How does an antibody hold a surface that is greasy in one place and positively charged in another? Our site, on a DUF4329 domain-containing protein from Dehalococcoides mccartyi, combines nonpolar side chains on its strands with lysines, arginines and exposed loop backbone nearby. A binder has to cover the hydrophobic part while finding partners for any polar groups it buries.

Here is the target: MEREIGVLICKSHQGRLSAGPPAHGDRDSVKVPVKCPAGTDPVALWHTHPSGSLRLSSTDVQTGKDHQIPYICVSNGKKGSTRCYKIKRD

And here is the starting antibody Fv: VH: EVKLQESGGGLVQPGGSMKLSCVASGFTFSDNGMSWVRQSPEKGLEWVAEIDTEEMDYATHYAESVKGKFIISRDDSKSRLYLQMNSLRAEDTGIYYCVLQTTDEDGKTYWGQGTSVTVSS VL: DIQLTQSPAFMAASPGEKVTITCSVSSSLGLLYLHWYQQKSETSPKPWIYGNSNLESGVPVRFSGSGSGTSYSLTISSMEAEDAATYYCQQYFLPQWTFGGGTKLEIK

Here is the predicted structure of the unmutated complex.
Amino acid sequence: MEREIGVLICKSHQGRLSAGPPAHGDRDSVKVPVKCPAGTDPVALWHTHPSGSLRLSSTDVQTGKDHQIPYICVSNGKKGSTRCYKIKRD
Amino acid sequence: EVKLQESGGGLVQPGGSMKLSCVASGFTFSDNGMSWVRQSPEKGLEWVAEIDTEEMDYATHYAESVKGKFIISRDDSKSRLYLQMNSLRAEDTGIYYCVLQTTDEDGKTYWGQGTSVTVSS
Amino acid sequence: DIQLTQSPAFMAASPGEKVTITCSVSSSLGLLYLHWYQQKSETSPKPWIYGNSNLESGVPVRFSGSGSGTSYSLTISSMEAEDAATYYCQQYFLPQWTFGGGTKLEIK
């Protein structure tokens, strides 16, 4: 049974990206702790869509707003296609 | 069948301006973000800019090399993507491609045939 | 701040030869995938291999993609004349696309 996997993407002062611990959800949602290692800042929430769609859902958009993180990224976890969206703050 | 057709390229002097256009068909244009990618013999393929949908408030991103010089825009009623290029330099010479990455099934990309831009003193 | 380094920049192969083109990535993330494009003279780049190893529709099975972390390869098991082209690797690195410098492959 495929489930959403989500990670927080963090960026160092030199621009180096890193991923936090993966969070596992159910088939259509995942809750990711928003906490970056020392010396890095959150830049994106990245999760998989088991359906294969790269579309943001209304839930994905709200998650980005709730966490106040500039980007939500979605990938097809099997095939690796990825898209990132810039989230406008309310 | 997805079709992307660029136009508006040509010869321009350094410091000049030019506006590229891309006509899209075969998919729901307003549901998809769009991008420009350019190619030159010296630098190869180089991503230039992207613009998202109305739902995402038409958010834009630019390569550092064109930030402040180029303006990407779209007209959803006409299924057209644009690139306004200002303060052109020789380094901006290349073939400019209109690119779609689908949001459904696999995230496949579709490319137009390209329009040629030459910045020559 | 991803850099993609392709090698070789140029190579030629005889019909039937095995061809391997490499792409080195300066940074590795578990959710970042590498893609390959084929480009022939006077045409736009064509998606060829996506997600490290998946062939686009219509790509001959003699092509394969492999790799992980910072090292990736495109392989042609038996070179054919129609495979002569320039191959580019590509990775999406928020918010931008990054391409390798290309490998021009010619038939001998």

The structures are all predicted, and every effect comes from comparing how a model rates the interfaces, so nothing here is measured. H: and L: mark the antibody's heavy and light chains, and residues without a prefix belong to the target. Numbering runs sequentially along each chain. Each variant is built from, and compared with, the best design so far, which we call the working design.

We begin in CDR-H3 with H:Q101D, which is a poorer predicted binder. The glutamine hydrogen-bonds to the backbone of T82, whereas the aspartate finds no steady partner, and H:D106 loses its hydrogen bond to S81 as well. An unpaired charge in place of a hydrogen bond is a likely cost in this setting. We keep the starting design.

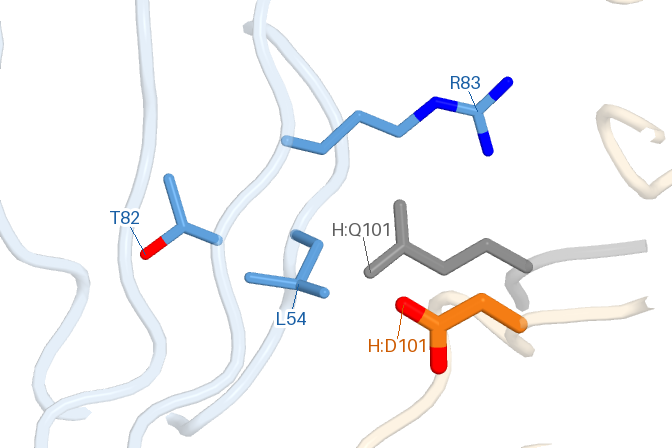
H:Q101D near L54, T82 and R83, with the old side chain in gray, the new one in orange and target residues in blue. Dashes in these pictures mark polar contacts in a single prediction; the description keeps to bonds found in a majority of the models.

With H:D57W+L:Y33E+L:Y92Q, predicted affinity increases. In CDR-H2, H:W57 gives up the aspartate's salt bridge to K88 but lies against V61, I87 and K88, a surface suited to a large ring. In CDR-L1, the tyrosine's hydrogen bond to the G77 backbone gives way to bonds from L:E33 to both the backbone and side chain of T82. In CDR-L3, L:Q92 only brushes T82, where tyrosine rested against T82 and C84. The new contacts at H:57 and L:33 plausibly explain the gain, though we cannot divide the credit. All three substitutions enter the working design.

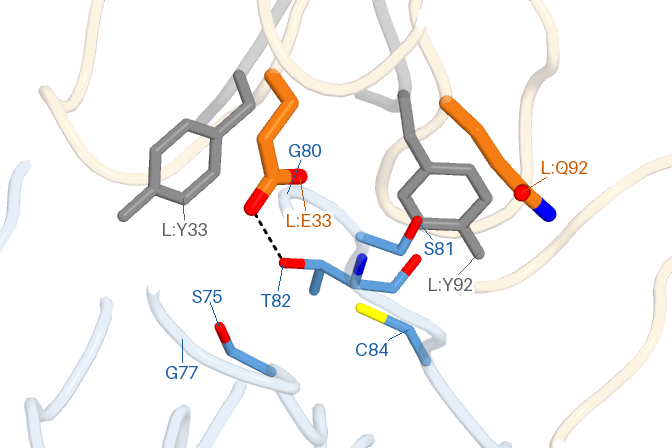
L:Y33E and L:Y92Q with S75, G77, G80, S81, T82 and C84.

Next comes H:Q101D+L:F93Y, which is far inferior by the score. The model cannot place this variant reliably, so we have only the old contacts to read. H:Q101 now just grazes R83, while L:F93 in CDR-L3 sits against I9, L17 and C84. A hydroxyl may be unwelcome among those nonpolar groups, but the aspartate has already been costly alone and could share the blame.

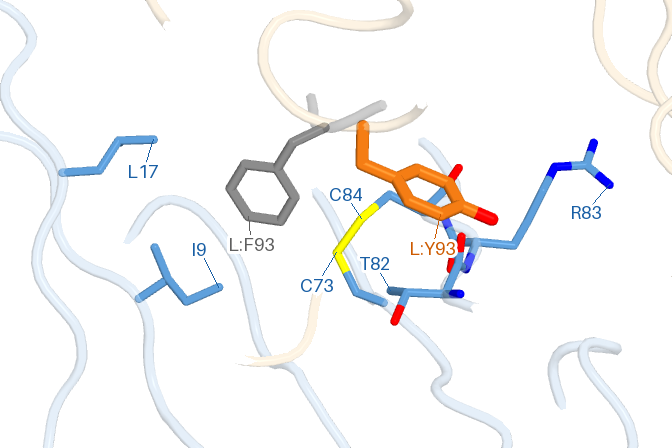
L:F93Y, laid onto the earlier design's pose, with I9, L17, C73, T82, R83 and C84.

Restoring two original residues, H:W57D+L:E33Y, lowers predicted affinity. The aspartate touches K88 without reaching V61 or I87, and the tyrosine rests on G80 without the hydrogen bonds to T82. This supports the value of H:W57 and L:E33 as a pair, and both stay.

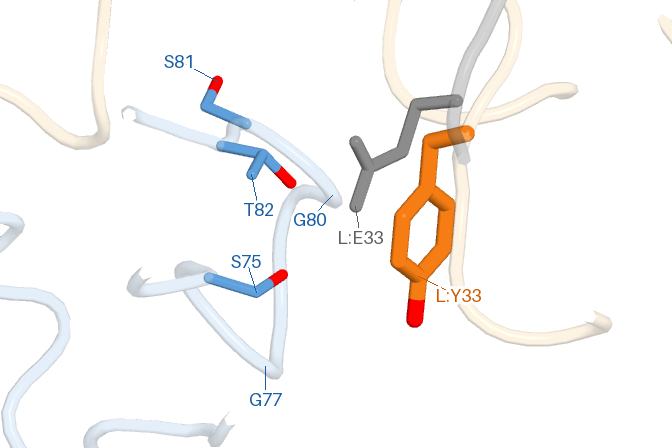
L:E33Y with S75, G77, G80, S81 and T82.

The variant H:Q101E+L:L32F is a better predicted binder. Glutamate turns a glancing contact with R83 into a salt bridge. In CDR-L1, where the leucine has no steady contact, phenylalanine reaches I9, W46, C73, T82 and C84. Each substitution suits its surroundings, an acid beside an arginine and a ring on a largely hydrophobic patch. Together they apparently outweigh the loss of hydrogen bonds from H:H61 to Y71 and from H:D106 to S81. We carry both forward.

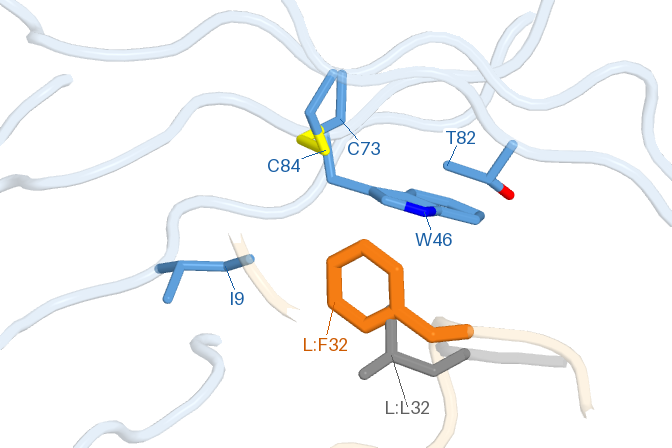
L:L32F with I9, W46, C73, T82 and C84.

For H:T102L+H:T103N+L:E33G, predicted affinity falls sharply, and no trustworthy complex emerges. In the working design, the backbones of these CDR-H3 threonines hydrogen-bond to R83 and L54, and H:T103 also lies against L54 and R55. New side chains could keep such bonds in principle, but replacing two branched residues may reshape the loop. Glycine also removes the carboxylate that engages T82. Any of these could be responsible.

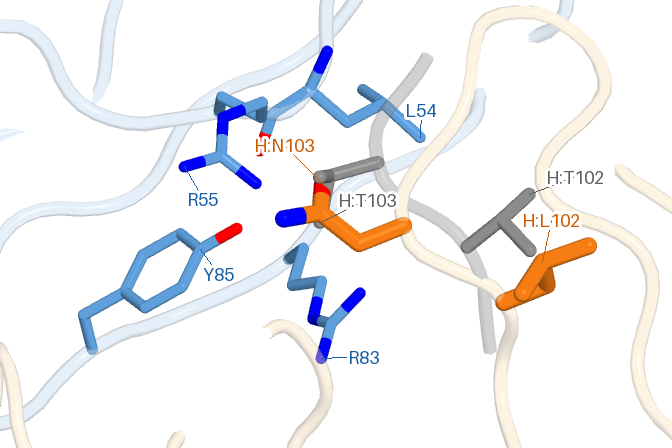
H:T103N and H:T102L with L54, R55, R83 and Y85.

H:D104E+L:N54S+L:P95S leaves predicted affinity about the same. The acid at H:104 in CDR-H3 is peripheral in either form, and serine at L:54 in CDR-L2 gives up only faint contacts with K78, K79 and G80. In CDR-L3, serine touches Y71 more lightly than proline does. Elsewhere, H:E55 gains a salt bridge to R55 and H:A59 leaves K86. These small exchanges may simply balance, and the working design stands.

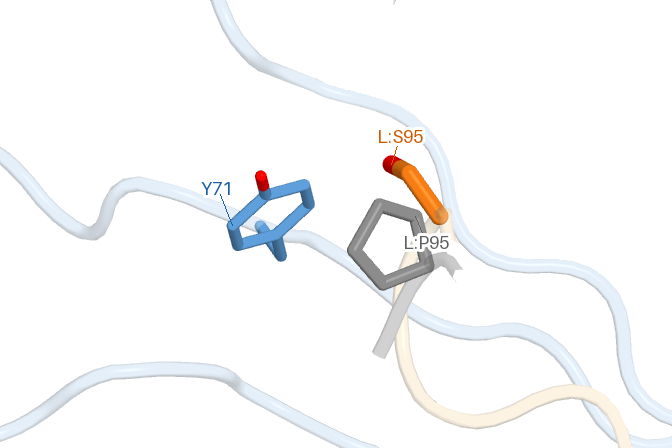
L:P95S beside Y71.

The combination H:D31A+L:F32V+L:G51L is a much poorer predicted binder, and its placement is too uncertain to interpret. Alanine removes a CDR-H1 salt bridge to R55, and valine is probably too small to span the patch that L:F32 covers. L:G51 in CDR-L2 forms a backbone-to-backbone hydrogen bond with G80, a close approach that a leucine could obstruct. The variant does not separate these explanations.

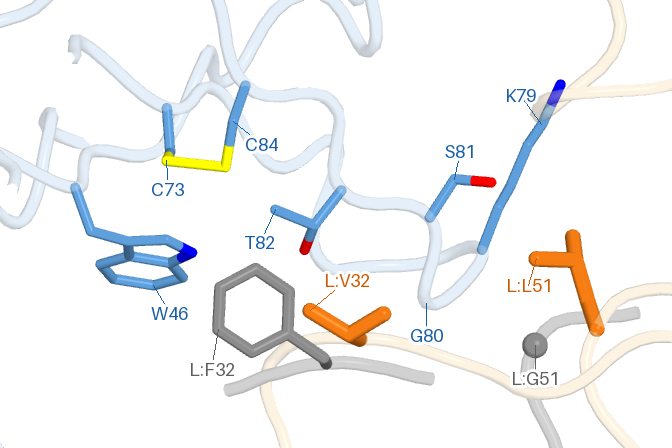
L:F32V and L:G51L with W46, C73, K79, G80, S81, T82 and C84.

Now take H:E105L+L:L94K, where predicted affinity drops steeply and the model settles on no dependable arrangement. H:E105 in CDR-H3 lies against G52 and pairs with K79, a salt bridge that leucine cannot make. L:L94 in CDR-L3 rests against Y71, so lysine would bring a positive charge to an aromatic contact on an already basic site. Both substitutions look chemically mismatched, though neither is isolated.

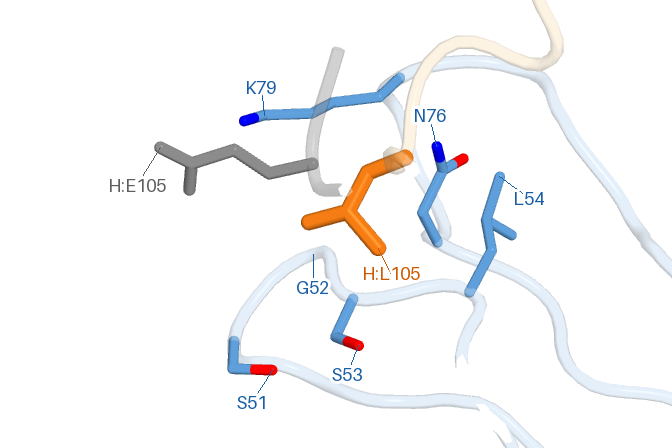
H:E105L, laid onto the earlier design's pose, with S51, G52, S53, L54, N76 and K79.

L:L31G+L:P95L is inferior by the score. L:L31 in CDR-L1 covers V7, I9 and W46, and its backbone hydrogen-bonds to W46. Glycine only skims W46 and T82, and its neighbours L:L29 and L:F32 both lose I9. Leucine at L:95 does extend the proline's contact with Y71 to C84 and K86, but this seems too little to offset a loosened CDR-L1.

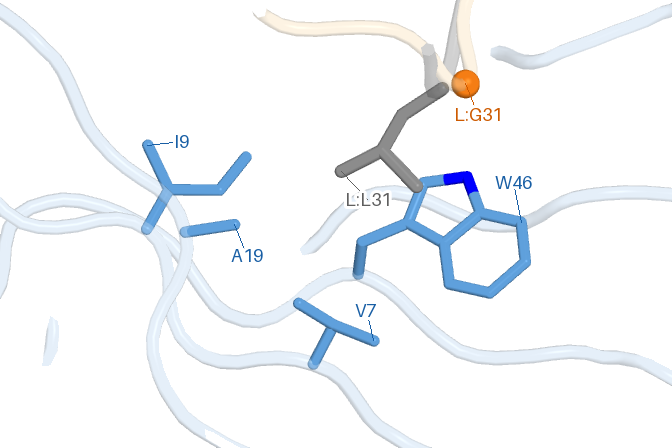
L:L31G with V7, I9, A19 and W46.

The single substitution L:Q92Y is superior by the score. Glutamine makes only light contact with T82 and R83, whereas tyrosine settles against C84, and the framework residue H:H61 recovers its hydrogen bond to Y71. The ring probably fills this part of the interface better. Notice that this is the starting residue: its earlier replacement may have been a handicap hidden by two accompanying substitutions. L:Y92 returns to the working design.

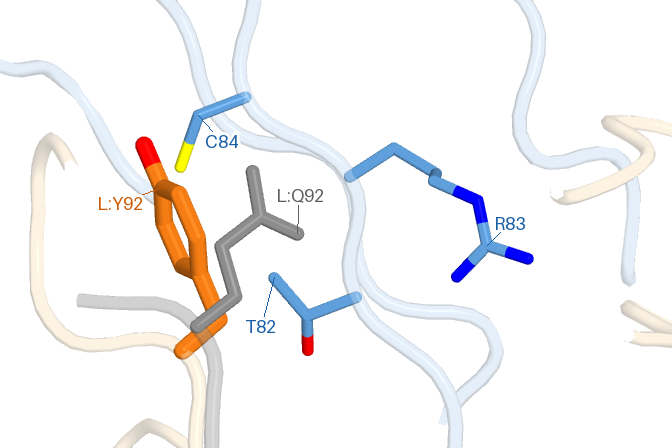
L:Q92Y with T82, R83 and C84.

With H:T103D+H:E105T+L:E33Y, we get a far poorer predicted binder. H:D103 keeps the backbone bond to L54 and adds a salt bridge to R55. H:T105 loses the bridge to K79 but bonds through its backbone to N76, and L:Y33 trades the T82 hydrogen bonds for one to the G77 backbone. Meanwhile, H:E101 and H:T102 both let go of R83, which pairs with H:D52 instead. The new salt bridges apparently cannot make up for the disruption around T82 and R83.

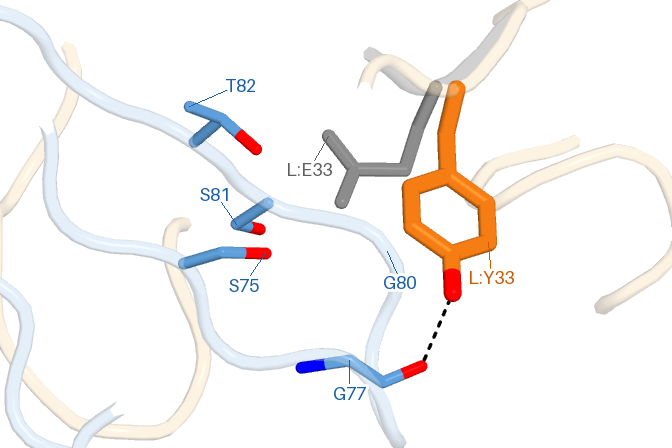
L:E33Y with S75, G77, G80, S81 and T82.

Predicted affinity decreases greatly for H:D31G+L:E33L+L:L94F. Glycine gives up only a marginal contact with R55. Leucine at L:33 cannot hydrogen-bond through its side chain, and it moves away from T82 toward K78, K79 and G80. Phenylalanine at L:94 keeps Y71 and C84 but exchanges V43 for A44 and C73. The whole antibody shifts, pulling H:W57 off V61 and K65 and bringing H:K67 close to the like charge of K11. The lost polar anchor, the bulkier ring or both may drive that movement.

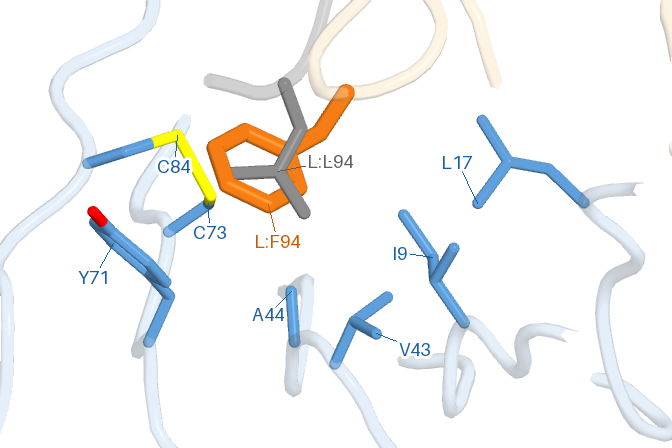
L:L94F with I9, L17, V43, A44, Y71, C73 and C84.

On its own, L:L94V is far inferior by the score, and the model no longer docks the antibody with confidence. Leucine here reaches V43, Y71 and C84. Valine is also hydrophobic, but it is shorter and branches next to the backbone. Taken with the lysine and phenylalanine variants, this suggests that the position needs leucine's particular shape as well as its nonpolar character.

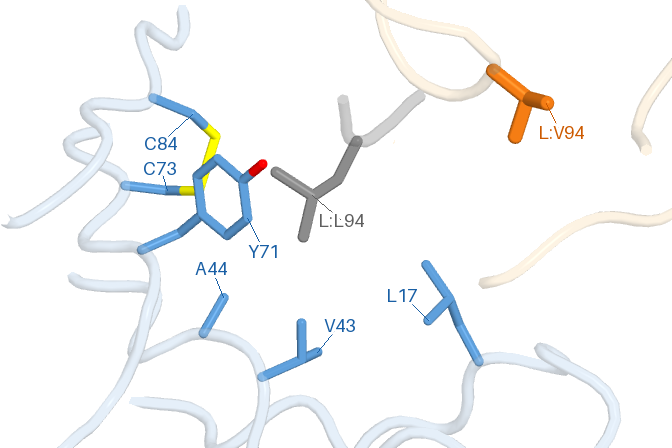
L:L94V, laid onto the earlier design's pose, with L17, V43, A44, Y71, C73 and C84.

H:E105L+L:L29Y brings a large decrease in predicted affinity, with no reliable structure to inspect. Leucine at H:105 again removes the acid facing K79. L:L29 in CDR-L1 nestles against I9, L17, S18 and A19, where tyrosine may be too bulky. H:E105L has now appeared in two much poorer variants, which casts suspicion on it, although each has another plausible culprit.

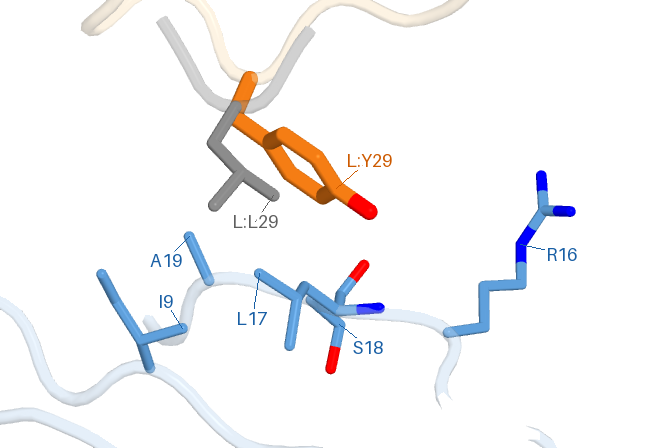
L:L29Y, laid onto the earlier design's pose, with I9, R16, L17, S18 and A19.

The variant H:D31E+H:E101D+L:N54Y is roughly level by the score. H:E31 turns a slight contact with R55 into a salt bridge. L:Y54 lies against K78 and G80, which asparagine only grazes, and hydrogen-bonds to the K78 backbone. These additions bring no net gain, perhaps because they sit at the rim. H:D101 preserves the salt bridge to R83, so aspartate can reach the arginine in this background, and its earlier cost seems to depend on context. We retain the working design.

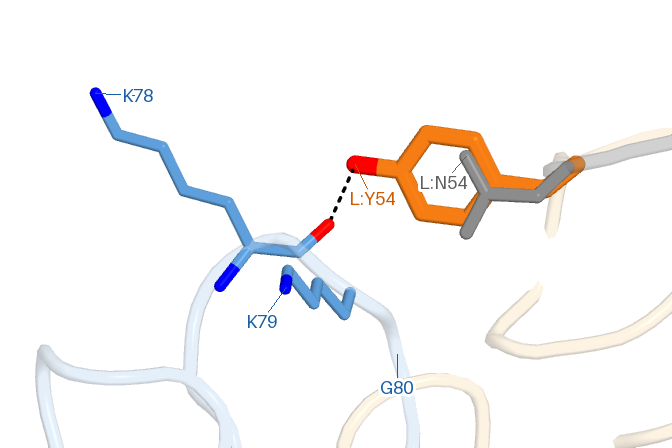
L:N54Y with K78, K79 and G80.

H:D31N makes no appreciable difference to predicted affinity. Aspartate and asparagine both just brush R55, so this charge appears dispensable. In CDR-H3, H:D106 takes over the K79 salt bridge from H:E105, and H:T103 loses its backbone bond to L54. The loop seems to have some freedom in how it engages the target. The substitution is not adopted.

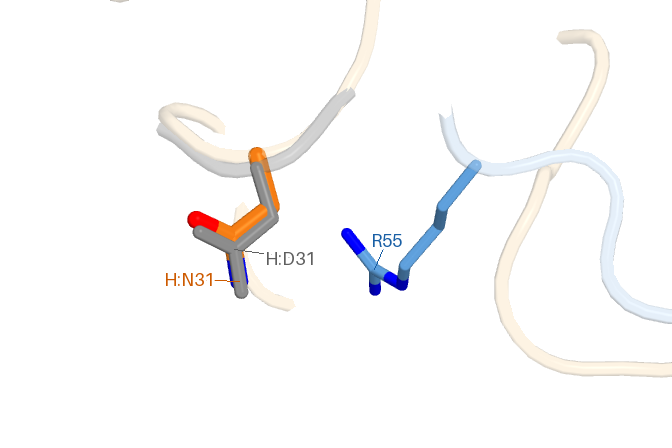
H:D31N beside R55.

The best design overall is therefore the one reached with L:Q92Y. It differs from the start by H:D57W+H:Q101E+L:L32F+L:Y33E, and it is a far better predicted binder with a confidently modelled interface.

Here is its sequence: VH: EVKLQESGGGLVQPGGSMKLSCVASGFTFSDNGMSWVRQSPEKGLEWVAEIDTEEMWYATHYAESVKGKFIISRDDSKSRLYLQMNSLRAEDTGIYYCVLETTDEDGKTYWGQGTSVTVSS VL: DIQLTQSPAFMAASPGEKVTITCSVSSSLGLFELHWYQQKSETSPKPWIYGNSNLESGVPVRFSGSGSGTSYSLTISSMEAEDAATYYCQQYFLPQWTFGGGTKLEIK

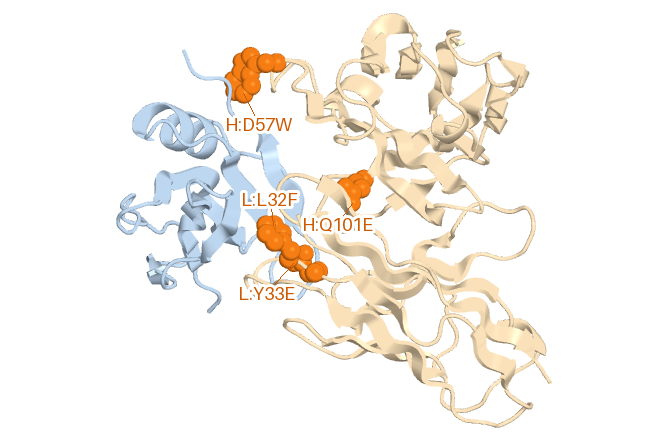
The whole final complex, with the target in pale blue, the binder in pale orange and the side chains that differ from the start as orange spheres.

So what does this target want? On the hydrophobic strands, the predictions favor closely fitted nonpolar side chains from the light chain: leucines at L:29 and L:31 around V7, I9, L17 and W46, phenylalanine at L:32 over I9, C73 and C84, and phenylalanine at L:93 against L17. The clearest evidence, from single substitutions, is for tyrosine at L:92 against C84 and leucine at L:94 against V43, Y71 and C84.

Around that patch, they favor glutamate at L:33 to hydrogen-bond with T82, an acid at H:101 paired with R83, and a CDR-H3 acid facing K79. Tryptophan at H:57 suits V61, K65, I87 and K88. The threonines at H:102 and H:103 and the glycine at L:51, which make backbone hydrogen bonds, are best left alone. Most of these preferences rest on combined substitutions and are less certain individually.

The predictions argue against shrinking the hydrophobic anchors, changing the shape or charge of L:94, or giving up the hydrogen bonds to T82. H:31, H:104 and L:54 tolerate some change, but the extra rim contacts tried here bring no predicted gain.